# Editing an antibody against CloN5

The target is the clorobiocin biosynthesis protein CloN5, from Actinomycetes.

Target sequence: MIDEYRSELVKFVGEEFLSESERADLDAETPLLEAGILDSLRVAVLLNFIREELGVNVPLARLDMRNFADIATLAAMLADLAPVRSGGAA

Starting antibody Fv, with the heavy chain (HC) and light chain (LC) each numbered sequentially: VH: QVQLVQSGAEVKKPGASVKVSCKASGYTSTLAVNHWVRQAPGQGLEWMGRIAPRNGVAKYAPRLQDRVTMTRDTSTSTVYMELSSLRSEDTAVYYCASRGASREYWGQGTTVTVSS VL: DVVMTQSPLSLPVTLGQPASISCKSSQSVDYSDADFYFNWFQQRPGQSPRRLIYQISKRSPGVPDRFSGSGSGTDFTLKISRVEAEDVGVYYCLQKVDYLQLFGQGTRLEIK

Modelled complex:
Amino acid sequence: MIDEYRSELVKFVGEEFLSESERADLDAETPLLEAGILDSLRVAVLLNFIREELGVNVPLARLDMRNFADIATLAAMLADLAPVRSGGAA
Amino acid sequence: QVQLVQSGAEVKKPGASVKVSCKASGYTSTLAVNHWVRQAPGQGLEWMGRIAPRNGVAKYAPRLQDRVTMTRDTSTSTVYMELSSLRSEDTAVYYCASRGASREYWGQGTTVTVSS
Amino acid sequence: DVVMTQSPLSLPVTLGQPASISCKSSQSVDYSDADFYFNWFQQRPGQSPRRLIYQISKRSPGVPDRFSGSGSGTDFTLKISRVEAEDVGVYYCLQKVDYLQLFGQGTRLEIK
């Protein structure tokens, strides 16, 4: 599940926030805030993707910028918040 | 091929400042972050801080934040580390590194000697 | 503050024998993503450091498969299955905590 979140997030961030030439360099440890890939507006766009496509609601208490520092951190948070699923569906 | 070429060795007196440059040649990741790491003679590695060349934002090790400044010049693909109020304990080899998750490059090191 | 402690600090090894280096974090790293920010570096004599292992267990490009990393929580291990002469040097663990990069003290690997 955490690996599925990482894969989906890498794809989305690359497609939505990066140029085609930048996407090859993106991975789960890319420093999204520090490299300037995310800002407050883009975090909101990302939260909508997470809710609509990944099925996870991030509660207000978890809207700490540290949770958005990179995709690995974000995916770990989503795995912690995700409901348990029978059948292993993403 | 990527190379990080650092400026040459420096000898300084206590109380002075030093500014070390690190120039990238060849392709480097636009998403990479540049780190500075120093190593005193016979000692281990000490992380000093990092700067993102994409937006110029830097963060520093707490022990050094009063004395270190990191900057970049995107037109020359160069990052800089400046350390002020030098002491003999700052004698070290200073390394720059360009770090992404899967790709990492290191400069050759710059020896800074602080002696009275 | 988080402290990374390596053991042993000096590791004499016979050529062809295995070696193991431990690194312990003073804080657990499960949800702070230390699992993805845990690296091992090698510094050969007279050279700049190079990264061997990232994300606990992934080998950097060009790193031989005799190097392996493992661990979780506070305990991390670098193993060399068969030590070769070119493996002489100092090995460092590195853990990222928030914005900080925290090196262990280093382990000097020498051939007996």

Every structure and outcome here comes from prediction, and no binding was measured.

## HC A52L

HC A52, in CDR-H2, rests against the target's A35. Swapping it for leucine is predicted to be highly advantageous, and this mutant becomes the incumbent.

Leucine reaches target P31 and E34 as well as A35, probably filling space that alanine leaves open. The pose also shifts. HC N55 meets A35 and HC K59 forms a salt bridge with E34, while LC K96 gives up its bridge to E34 and HC R54 loses a hydrogen bond to the G36 backbone.

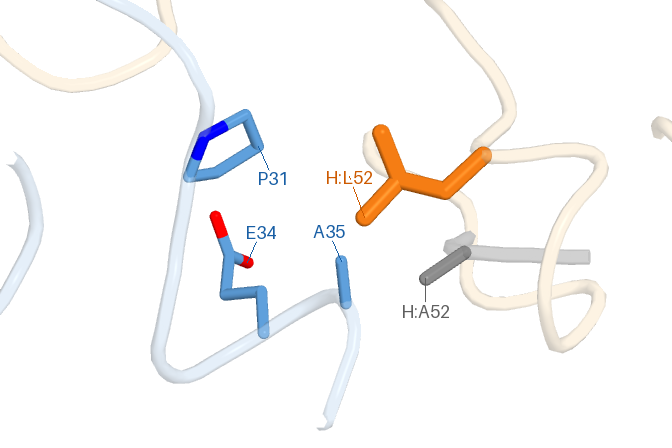
HC A52L near target P31, E34 and A35, with the old side chain gray, the new one orange and target residues blue. Dashes in these pictures mark polar contacts in a single prediction; the discussion ignores those that don't recur across predictions.

## HC R50I

HC R50, also in CDR-H2, forms a salt bridge with target E34. With isoleucine here, predicted binding is far weaker than the incumbent's.

The mutant cannot be placed reliably on the target. Isoleucine is short and uncharged, so the likely cost is the lost pairing with E34.

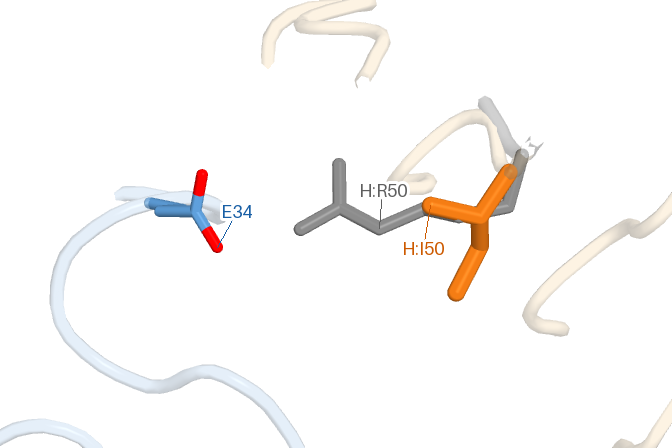
HC R50I, overlaid on the earlier pose, with target E34.

## HC L31N

HC L31, in CDR-H1, nestles among target L18, E22, D25, L26, T30 and I37. The asparagine mutant underperforms in silico.

Asparagine hydrogen-bonds to the E22 backbone but gives up the packing, and HC R54 gains contact with A35. A polar amide seems a poor trade for leucine in a patch lined partly with hydrophobic side chains.

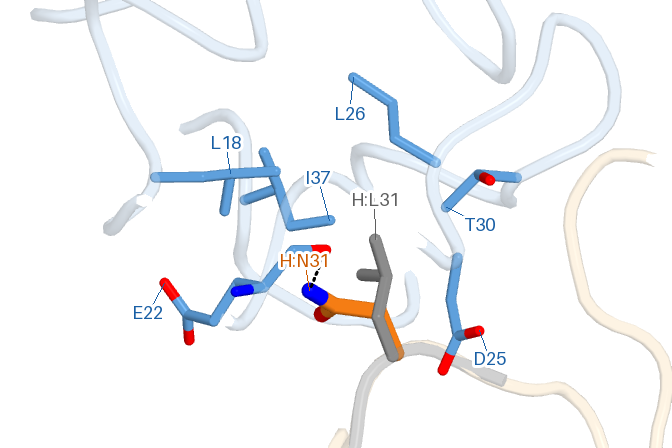
HC L31N among target L18, E22, D25, L26, T30 and I37.

## HC R50N + HC R54P + LC F36L + LC Y37W

HC R50 pairs with target E34, while HC R54 pairs with E22 and hydrogen-bonds to the A35 backbone. In CDR-L1, LC F36 touches R6, A28, E29 and A72, and LC Y37 lies against E29 and A72 and hydrogen-bonds to D70. The combination is predicted to be severely damaging.

No dependable pose emerges. Losing R50 may be enough, as HC R50I suggests, but the edits cannot be separated.

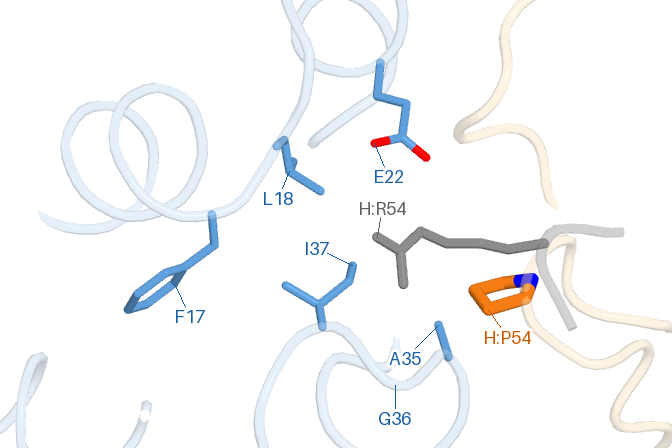
HC R54P, overlaid on the earlier pose, near target E22, A35 and I37.

## HC R54Y

This edit replaces only the CDR-H2 arginine that links target E22 and the A35 backbone. Predicted binding is weaker.

Tyrosine hydrogen-bonds to E22 and leans on A35 and I37, but HC L31 loses contact with D25, L26 and I37. The ring may disturb that neighboring packing, and it cannot supply arginine's charge.

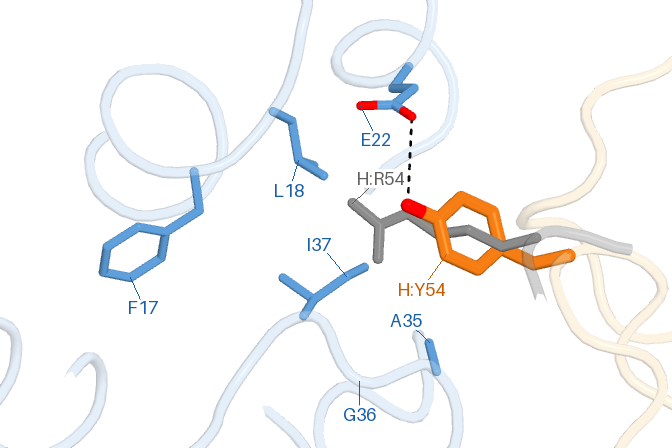
HC R54Y near target E22, A35 and I37.

## LC Y37S

LC Y37 sets its ring against target E29 and A72 and hydrogen-bonds to D70. Shrinking it to serine is predicted to be damaging.

What remains is a hydrogen bond from its backbone to E29. Serine has a hydroxyl too, but presumably lacks the reach and surface to do tyrosine's job.

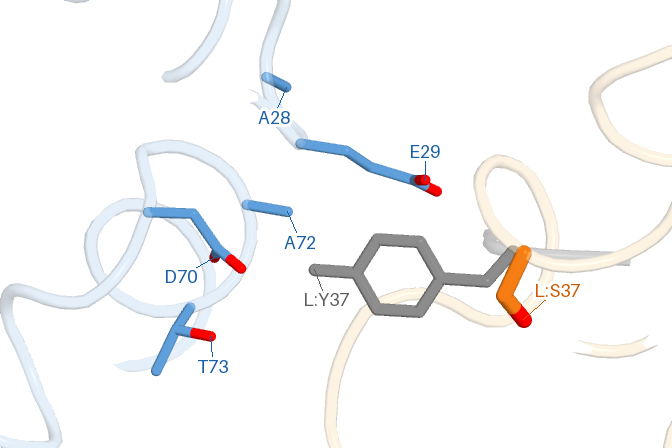
LC Y37S near target E29, D70 and A72.

## HC Y27L + HC R50E + LC Y37W + LC K96Y

HC Y27, in CDR-H1, hydrogen-bonds to target D25, HC R50 pairs with E34, and LC Y37 contacts E29, D70 and A72. LC K96, in CDR-L3, only grazes E29 and D70. In silico, this mutant underperforms by a wide margin.

Its placement is too uncertain to read contacts from. Putting glutamate opposite E34 could turn attraction into repulsion, though any of the edits may contribute.

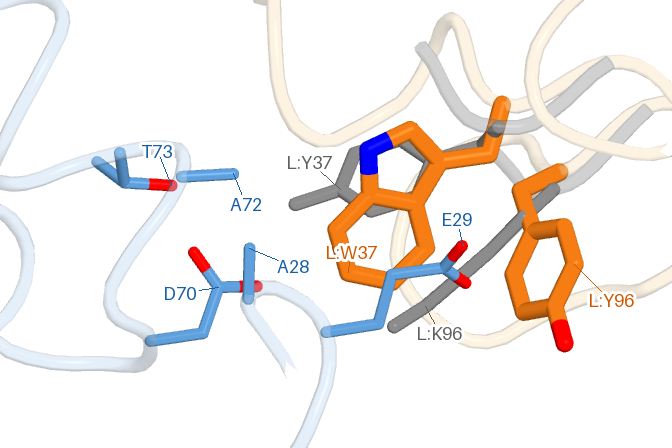
LC Y37W + LC K96Y, overlaid on the earlier pose, near target E29, D70 and A72.

## HC V33H + HC R54I + HC N55L + LC F36I

HC V33, in CDR-H1, sits against target P31. HC R54 pairs with E22, HC N55 hydrogen-bonds to the backbone of E34 and A35, and LC F36 touches R6, A28, E29 and A72. Predicted binding is much weaker.

The antibody finds no clear position, even with R50 intact. Removing polar side chains from CDR-H2 is one plausible cause among several.

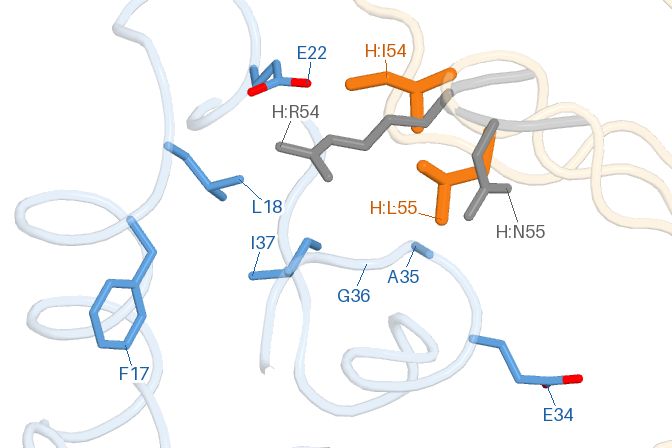
HC R54I + HC N55L, overlaid on the earlier pose, near target E22, E34 and A35.

## HC R103K

HC R103, in CDR-H3, forms a salt bridge with target D25. Lysine is predicted to be tolerated, performing about the same, and the incumbent stays.

The lysine makes no lasting target contact, and HC L31 slips away from L18. This particular salt bridge appears dispensable, at least when the positive charge remains.

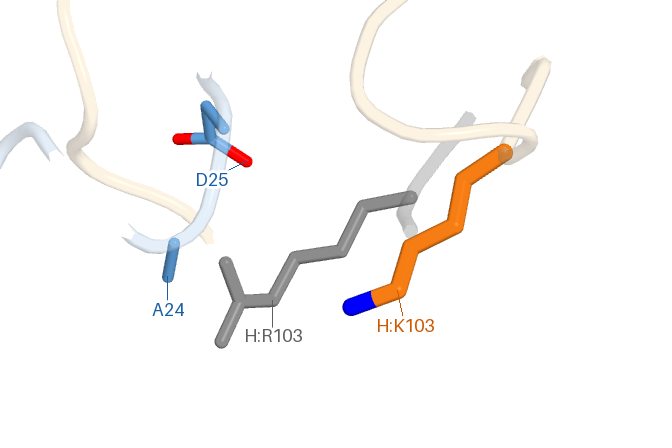
HC R103K near target A24 and D25.

## HC Y27F + HC L52Y + LC D33S + LC Y37L

HC Y27 hydrogen-bonds to target D25, and HC L52 covers P31, E34 and A35. In CDR-L1, LC D33 pairs with R6 and touches A72, while LC Y37 contacts E29, D70 and A72. Together, the edits are predicted to be very damaging.

The predicted complex is unreliable. Lost polar contacts or crowding at HC position 52 could be responsible, but neither is tested alone.

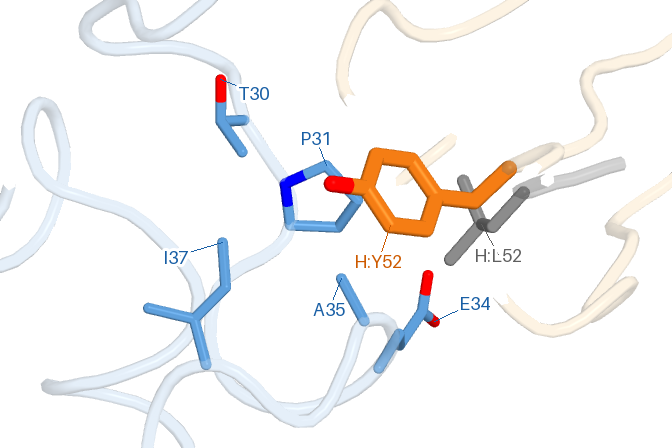
HC L52Y near target P31, E34 and A35.

## HC Y27D + HC R54S + HC G100T + LC Y37D

HC Y27 and LC Y37 hydrogen-bond to target D25 and D70, respectively, and HC R54 pairs with E22. HC G100, in CDR-H3, just brushes D25 and D27. The mutant heavily underperforms the incumbent in silico.

It yields no trustworthy pose. Adding aspartates and removing an arginine probably suits this acidic surface poorly.

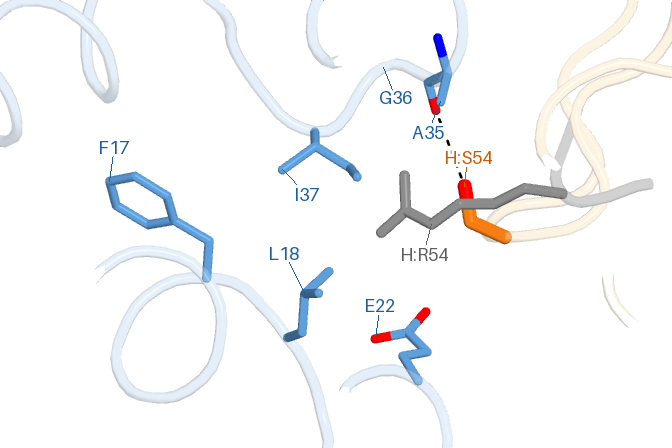
HC R54S, overlaid on the earlier pose, near target E22, A35 and I37.

## HC S29A + HC S102G + LC F36K + LC Y37F

HC S29, in CDR-H1, hydrogen-bonds to target D25, while HC S102, in CDR-H3, has no regular partner. LC F36 and LC Y37 together cover R6, A28, E29, D70 and A72. Predicted binding comes out weaker.

HC A29 and HC G102 merely skim D25 and D27, respectively. LC K36 retains only A72, and LC F37 only E29. Lost hydroxyls and thinner packing may both matter.

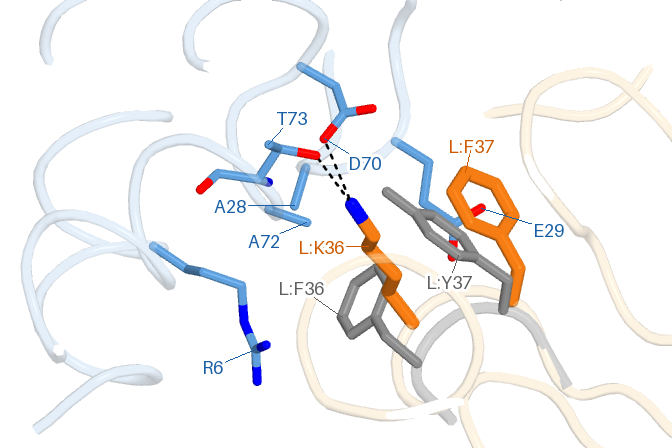
LC F36K + LC Y37F near target R6, E29, D70 and A72.

## HC A101G

HC A101, in CDR-H3, rests on target D27. The glycine mutant outperforms in silico and takes over as the incumbent.

The backbone at this position now hydrogen-bonds to D27 and to the backbone of D25. HC R99 gains a salt bridge with E29, although HC L31 loses L18. Dropping the methyl group probably lets the loop settle closer or adopt a better shape.

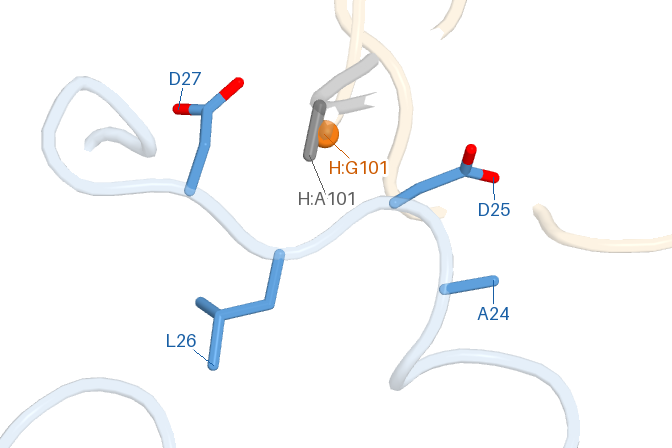
HC A101G near target D25, L26 and D27.

## HC T30S + HC G100A + LC I56V + LC K96R

HC T30, in CDR-H1, grazes target E22, and HC G100 lightly touches A24, D25 and D27. LC I56, in CDR-L2, has no consistent contact, while LC K96 now pairs with E29. This set is predicted to be advantageous and becomes the incumbent.

HC S30 hydrogen-bonds to and rests against E22, HC A100 meets D25, and LC R96 bridges both E29 and D70. LC V56 still has no steady partner. Elsewhere, HC L31 regains L18 but loses I37, HC R54 leans on A35, and HC G101 loses its bond to D27. The new contacts plausibly explain the gain, but no single edit can take the credit.

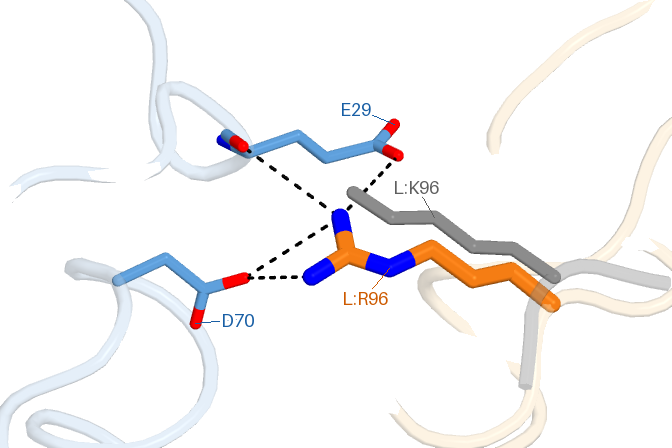
LC K96R with target E29 and D70.

## HC R103F

HC R103 still forms its salt bridge with target D25. With phenylalanine, predicted binding is weaker, so the incumbent stays.

The ring finds no stable contact. HC G101 recovers its bond to D27, but packing is lost between HC L31 and L18, HC R54 and A35, and HC A100 and D25. Lysine also loses the bridge yet is tolerated in an earlier incumbent, so the cost may lie in the missing charge or the ring's bulk.

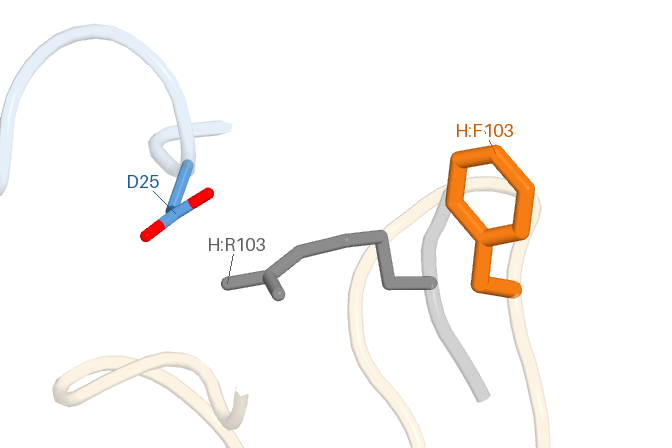
HC R103F near target D25.

## What the predictions favor against CloN5

The best design carries HC T30S + HC A52L + HC G100A + HC A101G + LC I56V + LC K96R. Its modelled interface is confident, and its predicted binding is far stronger than the starting antibody's.

Final sequence: VH: QVQLVQSGAEVKKPGASVKVSCKASGYTSSLAVNHWVRQAPGQGLEWMGRILPRNGVAKYAPRLQDRVTMTRDTSTSTVYMELSSLRSEDTAVYYCASRAGSREYWGQGTTVTVSS VL: DVVMTQSPLSLPVTLGQPASISCKSSQSVDYSDADFYFNWFQQRPGQSPRRLIYQVSKRSPGVPDRFSGSGSGTDFTLKISRVEAEDVGVYYCLQRVDYLQLFGQGTRLEIK

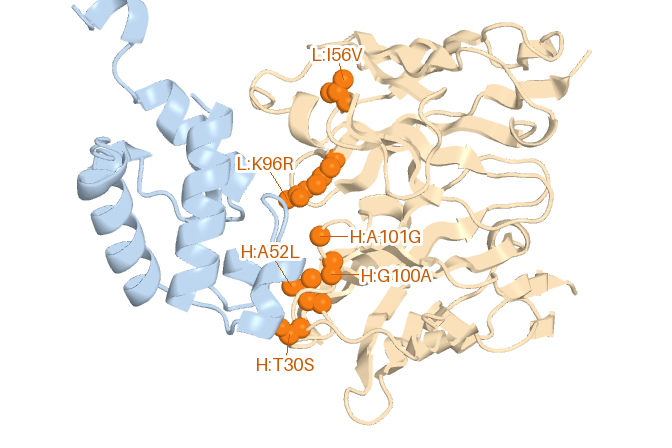
The final complex, with the target pale blue, the antibody pale orange and side chains that differ from the start as orange spheres.

The predictions favor positive charge facing this acidic site. HC R50 and HC K59 pair with target E34, HC R54 with E22, HC R99 with E29, and LC R96 with E29 and D70. HC R50 has the clearest support, since every mutant that replaces it loses a reliable pose. HC position 103, near D25, accepts arginine or lysine.

Shape matters too. Leucine suits HC position 31, against target L18 and L26, and HC position 52, over P31 and A35. Glycine at HC position 101 appears to let the backbone engage D25, and tyrosine at LC position 37 offers both packing and a hydrogen bond to D70. The serines at HC positions 29 and 30, HC N55, HC A100 and LC F36 also make contacts, but are tested only in combinations.

The predictions argue against neutral replacements for HC R50, R54 or R103, asparagine at HC position 31, and serine at LC position 37. New acidic side chains facing the site also look risky, though that evidence comes only from combined edits.